# Side-chain changes in a minibinder against a Nocardia DUF2744 protein

The target site on this DUF2744 domain-containing protein from Nocardia consists mostly of loops, where prolines and other nonpolar residues mingle with charges and exposed backbone. A 65-residue helical minibinder has to cover the nonpolar groups while accommodating the polar ones. All structures and binding outcomes here are computed, and none has experimental support.

Target: MTFWSIDSIDPADPEQRFLPALQAIPIMGRTPIIFPEPIARAISKHLTEAGCPPMDASLAVKKFQRPYRGEQTVFNPAGQWVDIDAPEPEPVVIQDPAAMTVREREAQVERLRYLGYRINDPEPATPTAKVVDTLDTPPRFDPAAHSVREVNTYLRELGEDDPLERRRVLHAERQGKGRNGILKRHQKEGA

Starting binder: SLEEDEEELRFLARFIRFIIRWRERAVRRGESEELVEAIAQLARNQATIYTNFRAEYLRERARQQ

Predicted starting complex, target first:
Amino acid sequence: MTFWSIDSIDPADPEQRFLPALQAIPIMGRTPIIFPEPIARAISKHLTEAGCPPMDASLAVKKFQRPYRGEQTVFNPAGQWVDIDAPEPEPVVIQDPAAMTVREREAQVERLRYLGYRINDPEPATPTAKVVDTLDTPPRFDPAAHSVREVNTYLRELGEDDPLERRRVLHAERQGKGRNGILKRHQKEGA
Amino acid sequence: SLEEDEEELRFLARFIRFIIRWRERAVRRGESEELVEAIAQLARNQATIYTNFRAEYLRERARQQ
């Protein structure tokens, strides 16, 4: 599900100008209209040609709130329009799975399966004979400091033996440069 | 309320039927494949909402009886 914000669109493009306003438009109570992008772009272009001024946040009385933990409706997966002054939902502190122990992750997976989610087991990591120096460990591989080729070589040489390190590198690339030559090549790992 | 939910479900069902007819007209008019597929995707989006909403409505109706 792609969400549109003023930061994610090109406001100079008539087809993108109004996309943030067109997502999940409620039509009766809690029922949104979920326009696919080609239709939303056509509407944005039409509004531009009809003379609608650019979106002005200082005039807005509603804001789009992405799906969050809170009041549950069957419509929340699409997000919803709320009053501009609506409080942000209280943050839910969800521990980073990479910081959890294996037992903690297994417990959370079991709880999700009990609720009915299908969750596949990760591939087991093959133990390595590497000995970690107890004084100073080398810096972790940083994809932002390397070319697309270097990152793909690192991920290829890593293989399936270290799924957590593979996920860490792909996550860092997503949070950094976001290069498609890396992310699309390893898309299944980042699902 | 259950009455309001039932009205919303009826409206959504009519809206989905409208979208399906819109797709049919777009095909007859020779509209682009991109537009025809977008209309079909809109129908699927709204049908998913309808299915989930109807399931919730039926559970709530049963609970109140």

Initially, binder helix 2 runs along target Pro32 to Ile39 and reaches Val74 and Phe75, while helix 1 meets target Met28, Arg30, Thr31, Ile33 and Ile39. Each variant alters the template, meaning the best binder so far.

## 1. E6Y and I20Y

Relative to the starting binder, the variant with E6Y and I20Y is predicted to bind better. Neither helix 1 position holds a steady target contact before or after. The pose shifts and binder Ile49 leaves target Phe75, but the contacts do not explain the gain. Both tyrosines enter the template.

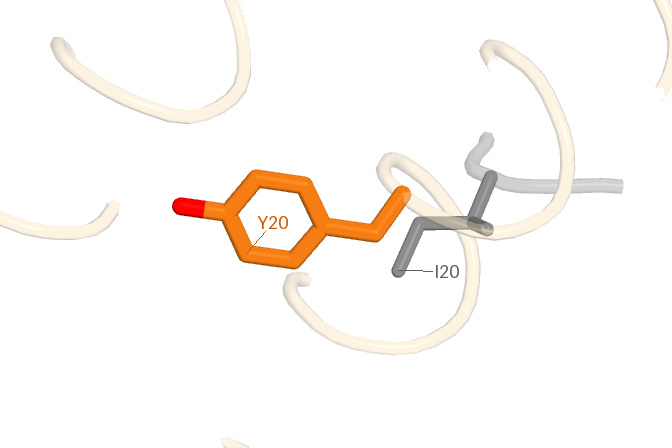
Close-up of I20Y, with the old side chain gray and the new one orange; target residues, blue in these close-ups, are too distant to appear here. The close-ups each come from a single predicted structure, whose polar contacts are dashed; the description keeps to bonds found in a majority of the models.

## 2. E8R and L12Y

With E8R and L12Y, the complex is expected to be much less stable. No reliable pose emerges. In the template's helix 1, Glu8 forms a salt bridge with target Arg30, and Leu12 rests on target Met28 and Thr31. Arginine may repel the former partner, and tyrosine may crowd the latter pair. The template is unchanged.

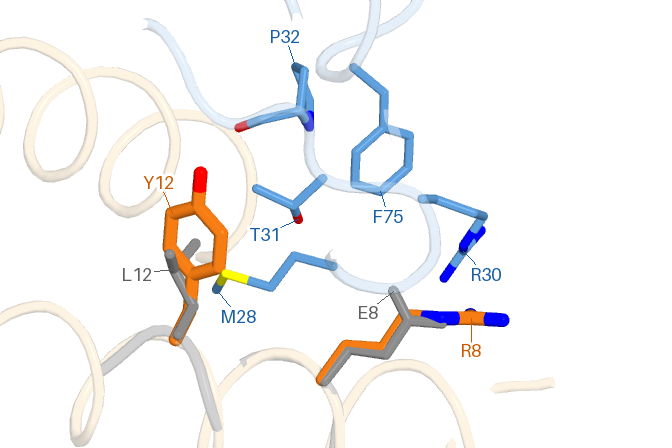
L12Y and E8R, overlaid on the template pose, with target Met28, Arg30, Thr31, Pro32 and Phe75.

## 3. E8N and L42A

The binder carrying E8N and L42A shows a large predicted loss of affinity. Again the pose is uncertain. Neutral asparagine cannot form a salt bridge with target Arg30, and alanine is probably too short to replace the helix 2 leucine against target Phe35 and Pro36. Neither change is kept.

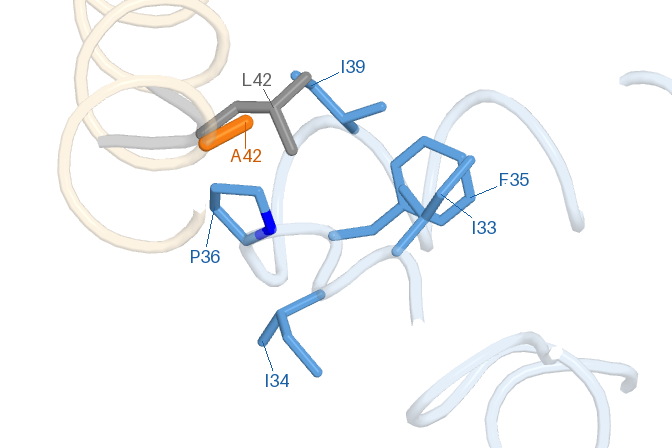
L42A, overlaid on the template pose, with target Ile33 to Pro36 and Ile39.

## 4. F15L and L42F

F15L with L42F appears detrimental to predicted binding. On helix 1, Phe15 covers target Met28 and Ile33, whereas leucine only grazes Ile27 and Ile33. Phe42 adds target Ile33, Ile34 and Ile39 to its contacts, but the pose moves and binder Glu8 loses target Arg30. Broader contact at one position does not ensure a better fit, and the template stands.

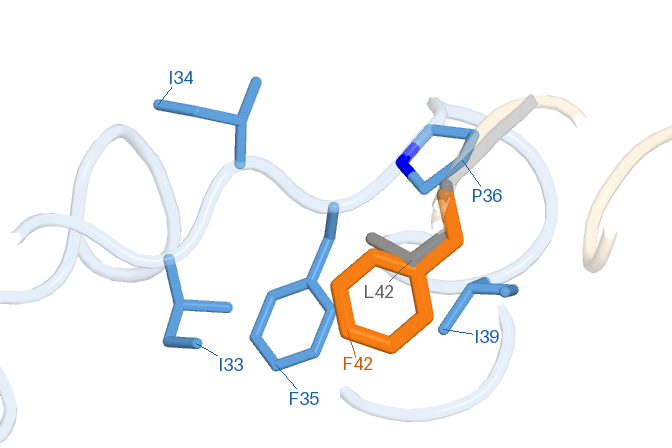
L42F with target Ile33 to Pro36 and Ile39.

## 5. R23H and E37A

Relative to the template, R23H with E37A is predicted to improve binding. His23 on helix 1 lies against target Leu135, where arginine had no steady partner, while position 37 on helix 2 remains free. In the shifted pose, binder Arg10 pairs with target Glu157, Arg17 hydrogen-bonds to target Tyr154, and Leu42 reaches target Ile39. This wider footprint may explain the gain, and both changes are carried forward.

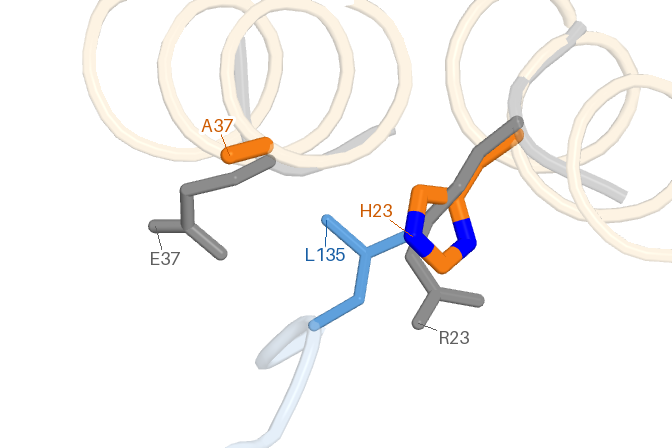
R23H and E37A with target Leu135.

## 6. A37Y and R44E

If the binder acquires A37Y and R44E, the modelled complex becomes less stable. Neither helix 2 position engages the target steadily, before or after. The binder moves, gaining contacts with target Val74 and Phe75 but losing those with Glu157, Tyr154 and Pro138. The effect seems indirect, and the pair is discarded.

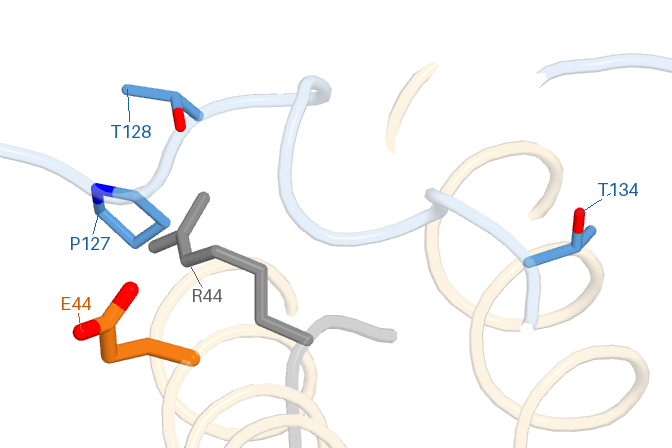
R44E with target Pro127, Thr128 and Thr134.

## 7. F15I and E56W

The variant with F15I and E56W shows lower predicted affinity than the template. Ile15 meets target Ile27 instead of Ile33. On helix 2, Trp56 retains the glutamate's contact with target Val74 and adds Phe75. That extra nonpolar coverage apparently fails to offset a shift that breaks polar links to target Glu157, Tyr154 and Asp162. The template is retained.

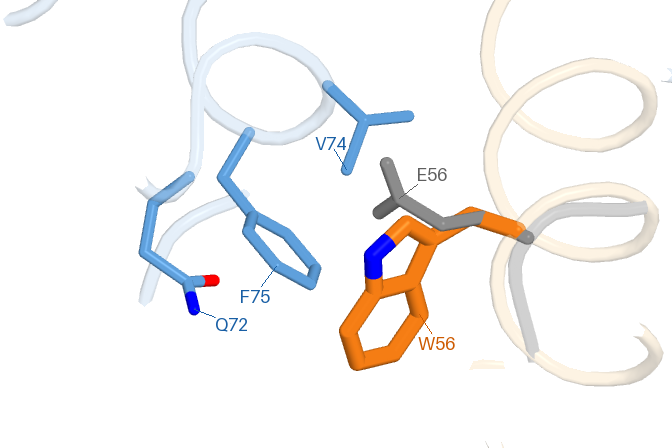
E56W with target Gln72, Val74 and Phe75.

## 8. H23I and Q41L

H23I with Q41L appears strongly detrimental to computed binding. Isoleucine loses the histidine's contact with target Leu135, while Leu41 on helix 2 touches target Pro36 just as glutamine did. The pose shifts and the same three polar links break. The added hydrophobicity finds no new partner at either position, and neither change is adopted.

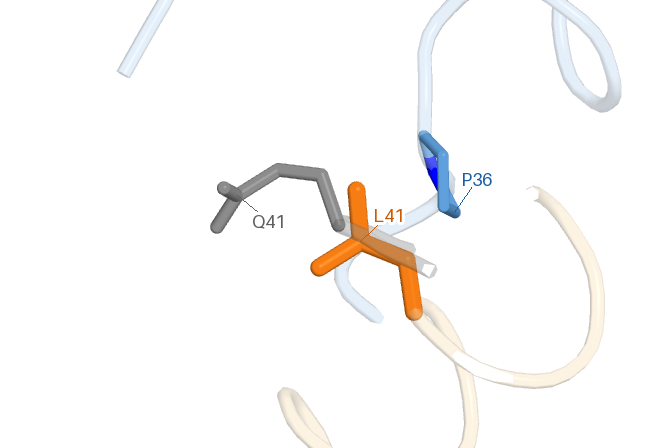
Q41L with target Pro36.

## 9. Y20R and R21F

Relative to the template, the variant with Y20R and R21F is expected to bind far worse. On helix 1, Tyr20 has come to rest on target Leu135 and Pro138, and Arg21 forms a salt bridge with target Asp162. Neither replacement finds a steady partner, and the displaced binder also loses Glu8's link to target Arg30. Exchanging the ring and the charge plausibly mismatches both surfaces. The template stays.

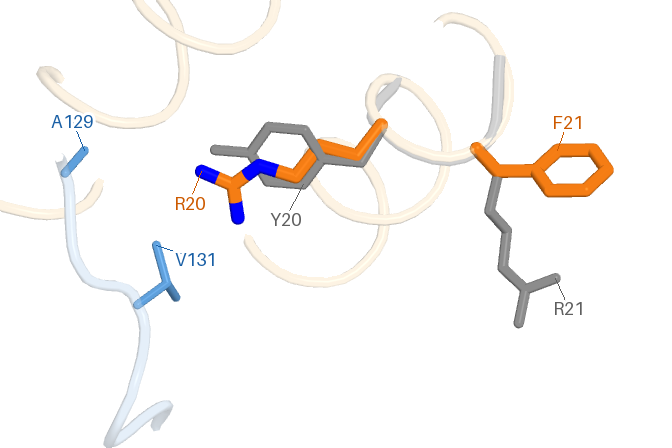
Y20R and R21F with target Ala129 and Val131.

## 10. R21K and I49V

With R21K and I49V, the complex is predicted to be far less stable. Lysine preserves the charge but not the salt bridge to target Asp162. On helix 2, the smaller Val49 keeps target Pro32 but trades Ile34 for Phe75. Links to target Arg30, Glu157 and Tyr154 also disappear as the binder moves, suggesting that even conservative changes can disturb the fit. Both are dropped.

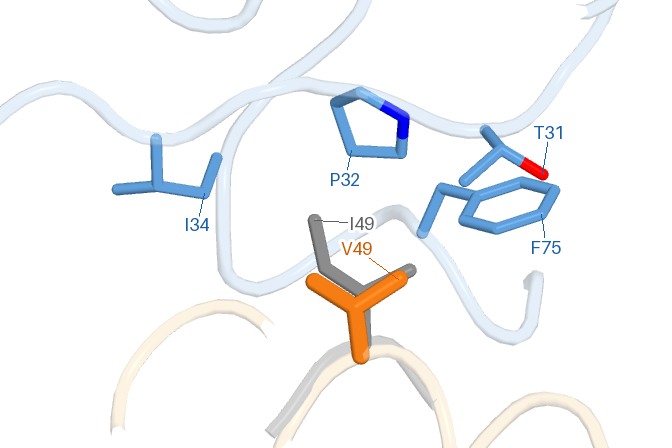
I49V with target Thr31, Pro32, Ile34 and Phe75.

## 11. A43V and R44E

The binder carrying A43V and R44E shows a predicted gain in affinity. Both helix 2 residues make only glancing contacts: Val43 with target Pro127 and Ala129, where alanine brushed Leu135, and the previously unengaged position 44 with target Thr126 to Thr128.

The pose shifts, placing binder Tyr6 on target Leu135 and Pro138, and binder Leu2 on target Pro139. This packing may outweigh the lost contacts of binder Arg10, Arg17 and Tyr20. R44E also occurs in the poorer variant 6, so its value may depend on its companion. Both changes join the template.

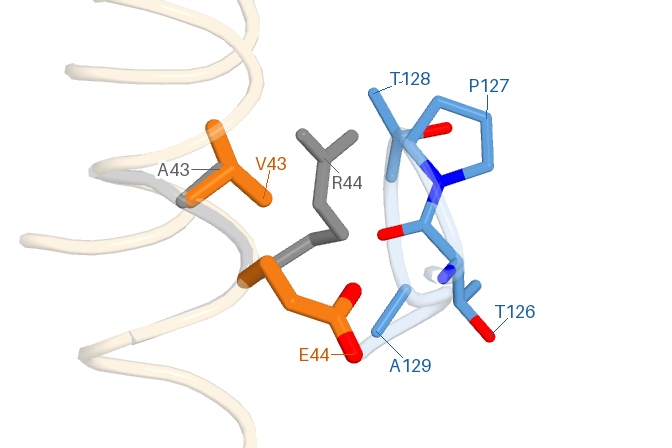
R44E and A43V with target Thr126 to Ala129.

## 12. L42I and R54L

L42I with R54L appears highly detrimental to predicted binding. No dependable pose is found. In the template's helix 2, Leu42 sits on target Phe35 and Pro36, and Arg54 lies against target Leu135. Isoleucine's branching or leucine's shorter reach could spoil these fits, but the two cannot be separated. The template is kept.

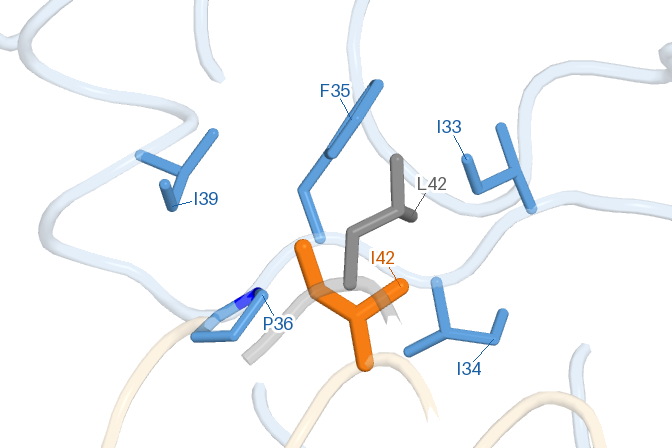
L42I with target Ile33 to Pro36 and Ile39.

## 13. W22M and I49F

Relative to the template, the variant with W22M and I49F is predicted to bind much worse. Methionine on helix 1 loses the tryptophan's contact with target Ile39. Phe49 keeps target Pro32 and Ile34, leaves Thr31, and adds Val74, Phe75 and Pro77. Binder Leu2 and Tyr6 both release target Pro139. The losses apparently outweigh the new ring's reach, and the variant is set aside.

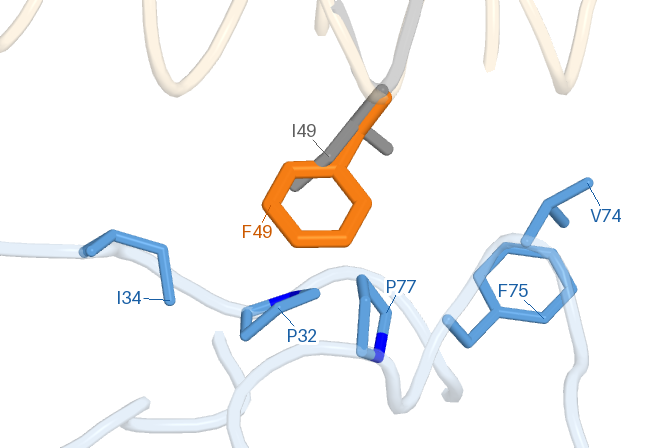
I49F with target Pro32, Ile34, Val74, Phe75 and Pro77.

## 14. Y6E and F15L

Assuming the binder acquires Y6E and F15L, the complex is expected to be much less stable. Tyr6 covers target Leu135, Pro138 and Pro139, a nonpolar patch that charged glutamate leaves unattended. Leu15 gives up target Met28 and Ile33 and merely skims Ile27. The pose moves, and binder Glu8 parts from target Arg30. Both aromatic residues remain in the template.

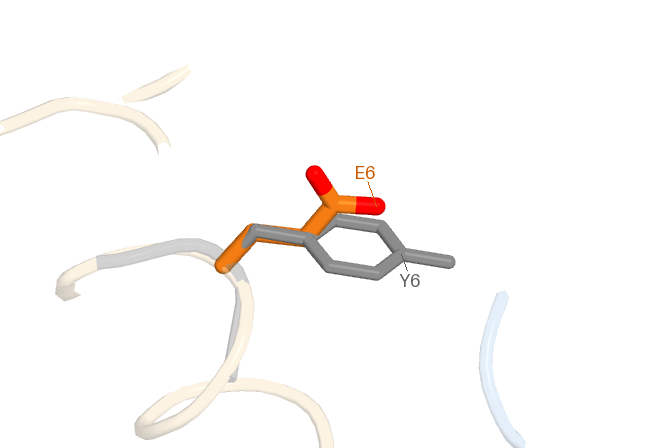
Y6E, with no target residue near enough to be drawn.

## 15. F15L and Y20F

The binder with F15L and Y20F shows a large loss of modelled affinity. Leu15 again abandons target Met28 and Ile33, and Phe20 loses the tyrosine's faint contact with target Thr128. As the pose shifts, binder Tyr6 leaves target Leu135 and Pro139. Every variant replacing Phe15 fares worse, which implicates its ring, although none isolates it. The template is unchanged.

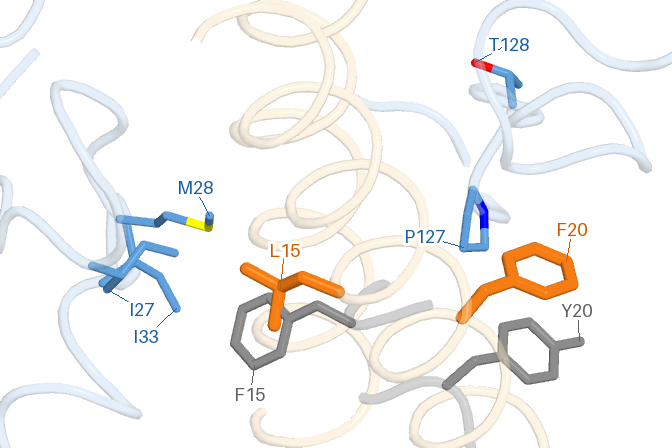
Y20F and F15L with target Ile27, Met28, Ile33, Pro127 and Thr128.

## What the target asks of a binder

The best design is variant 11, carrying E6Y, I20Y, R23H, E37A, A43V and R44E. It is predicted to bind far better than the starting binder, with a confidently modelled interface.

Final binder: SLEEDYEELRFLARFIRFIYRWHERAVRRGESEELVAAIAQLVENQATIYTNFRAEYLRERARQQ

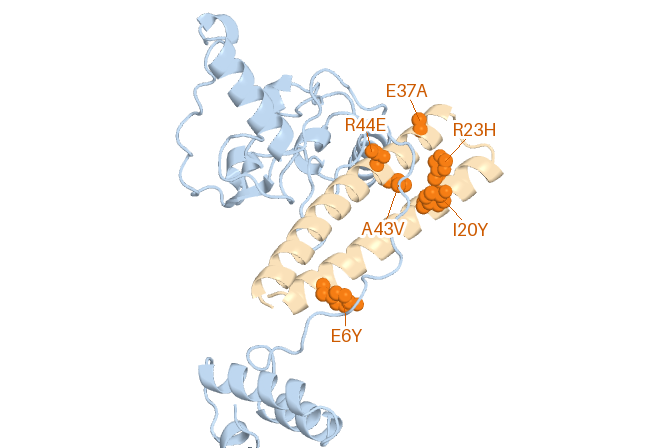
The final complex, with the target pale blue, the binder pale orange and the side chains that differ from the start as orange spheres.

The predictions favor a closely fitted nonpolar core along target Met28 to Ile39. On the binder, this means aromatic Phe15 against Met28 and Ile33, and bulky Trp22 against Ile39. Aliphatic side chains complete it, with binder Leu12 on target Thr31, Leu42 on Phe35 and Pro36, and Ile49 on Pro32 and Ile34. Binder amides Asn45 and Gln46 hydrogen-bond to this stretch of target backbone, while acidic Asp5 and Glu8 pair with target Arg30.

A second patch, target Leu135 to Pro139, takes the ring of binder Tyr6, supported by Leu2, Leu9, Arg54 and Tyr57. Nearby, binder Arg17 pairs with target Asp133. Links to target Tyr154, Glu157 and Asp162 seem dispensable, since the best design lacks them.

The predictions argue against removing the acid at binder position 8, losing the rings at 6, 15 or 22, or reshaping 42 and 49. Enlarging a side chain merely to add contacts also fares poorly. Because every change comes paired with another, these preferences remain inferences.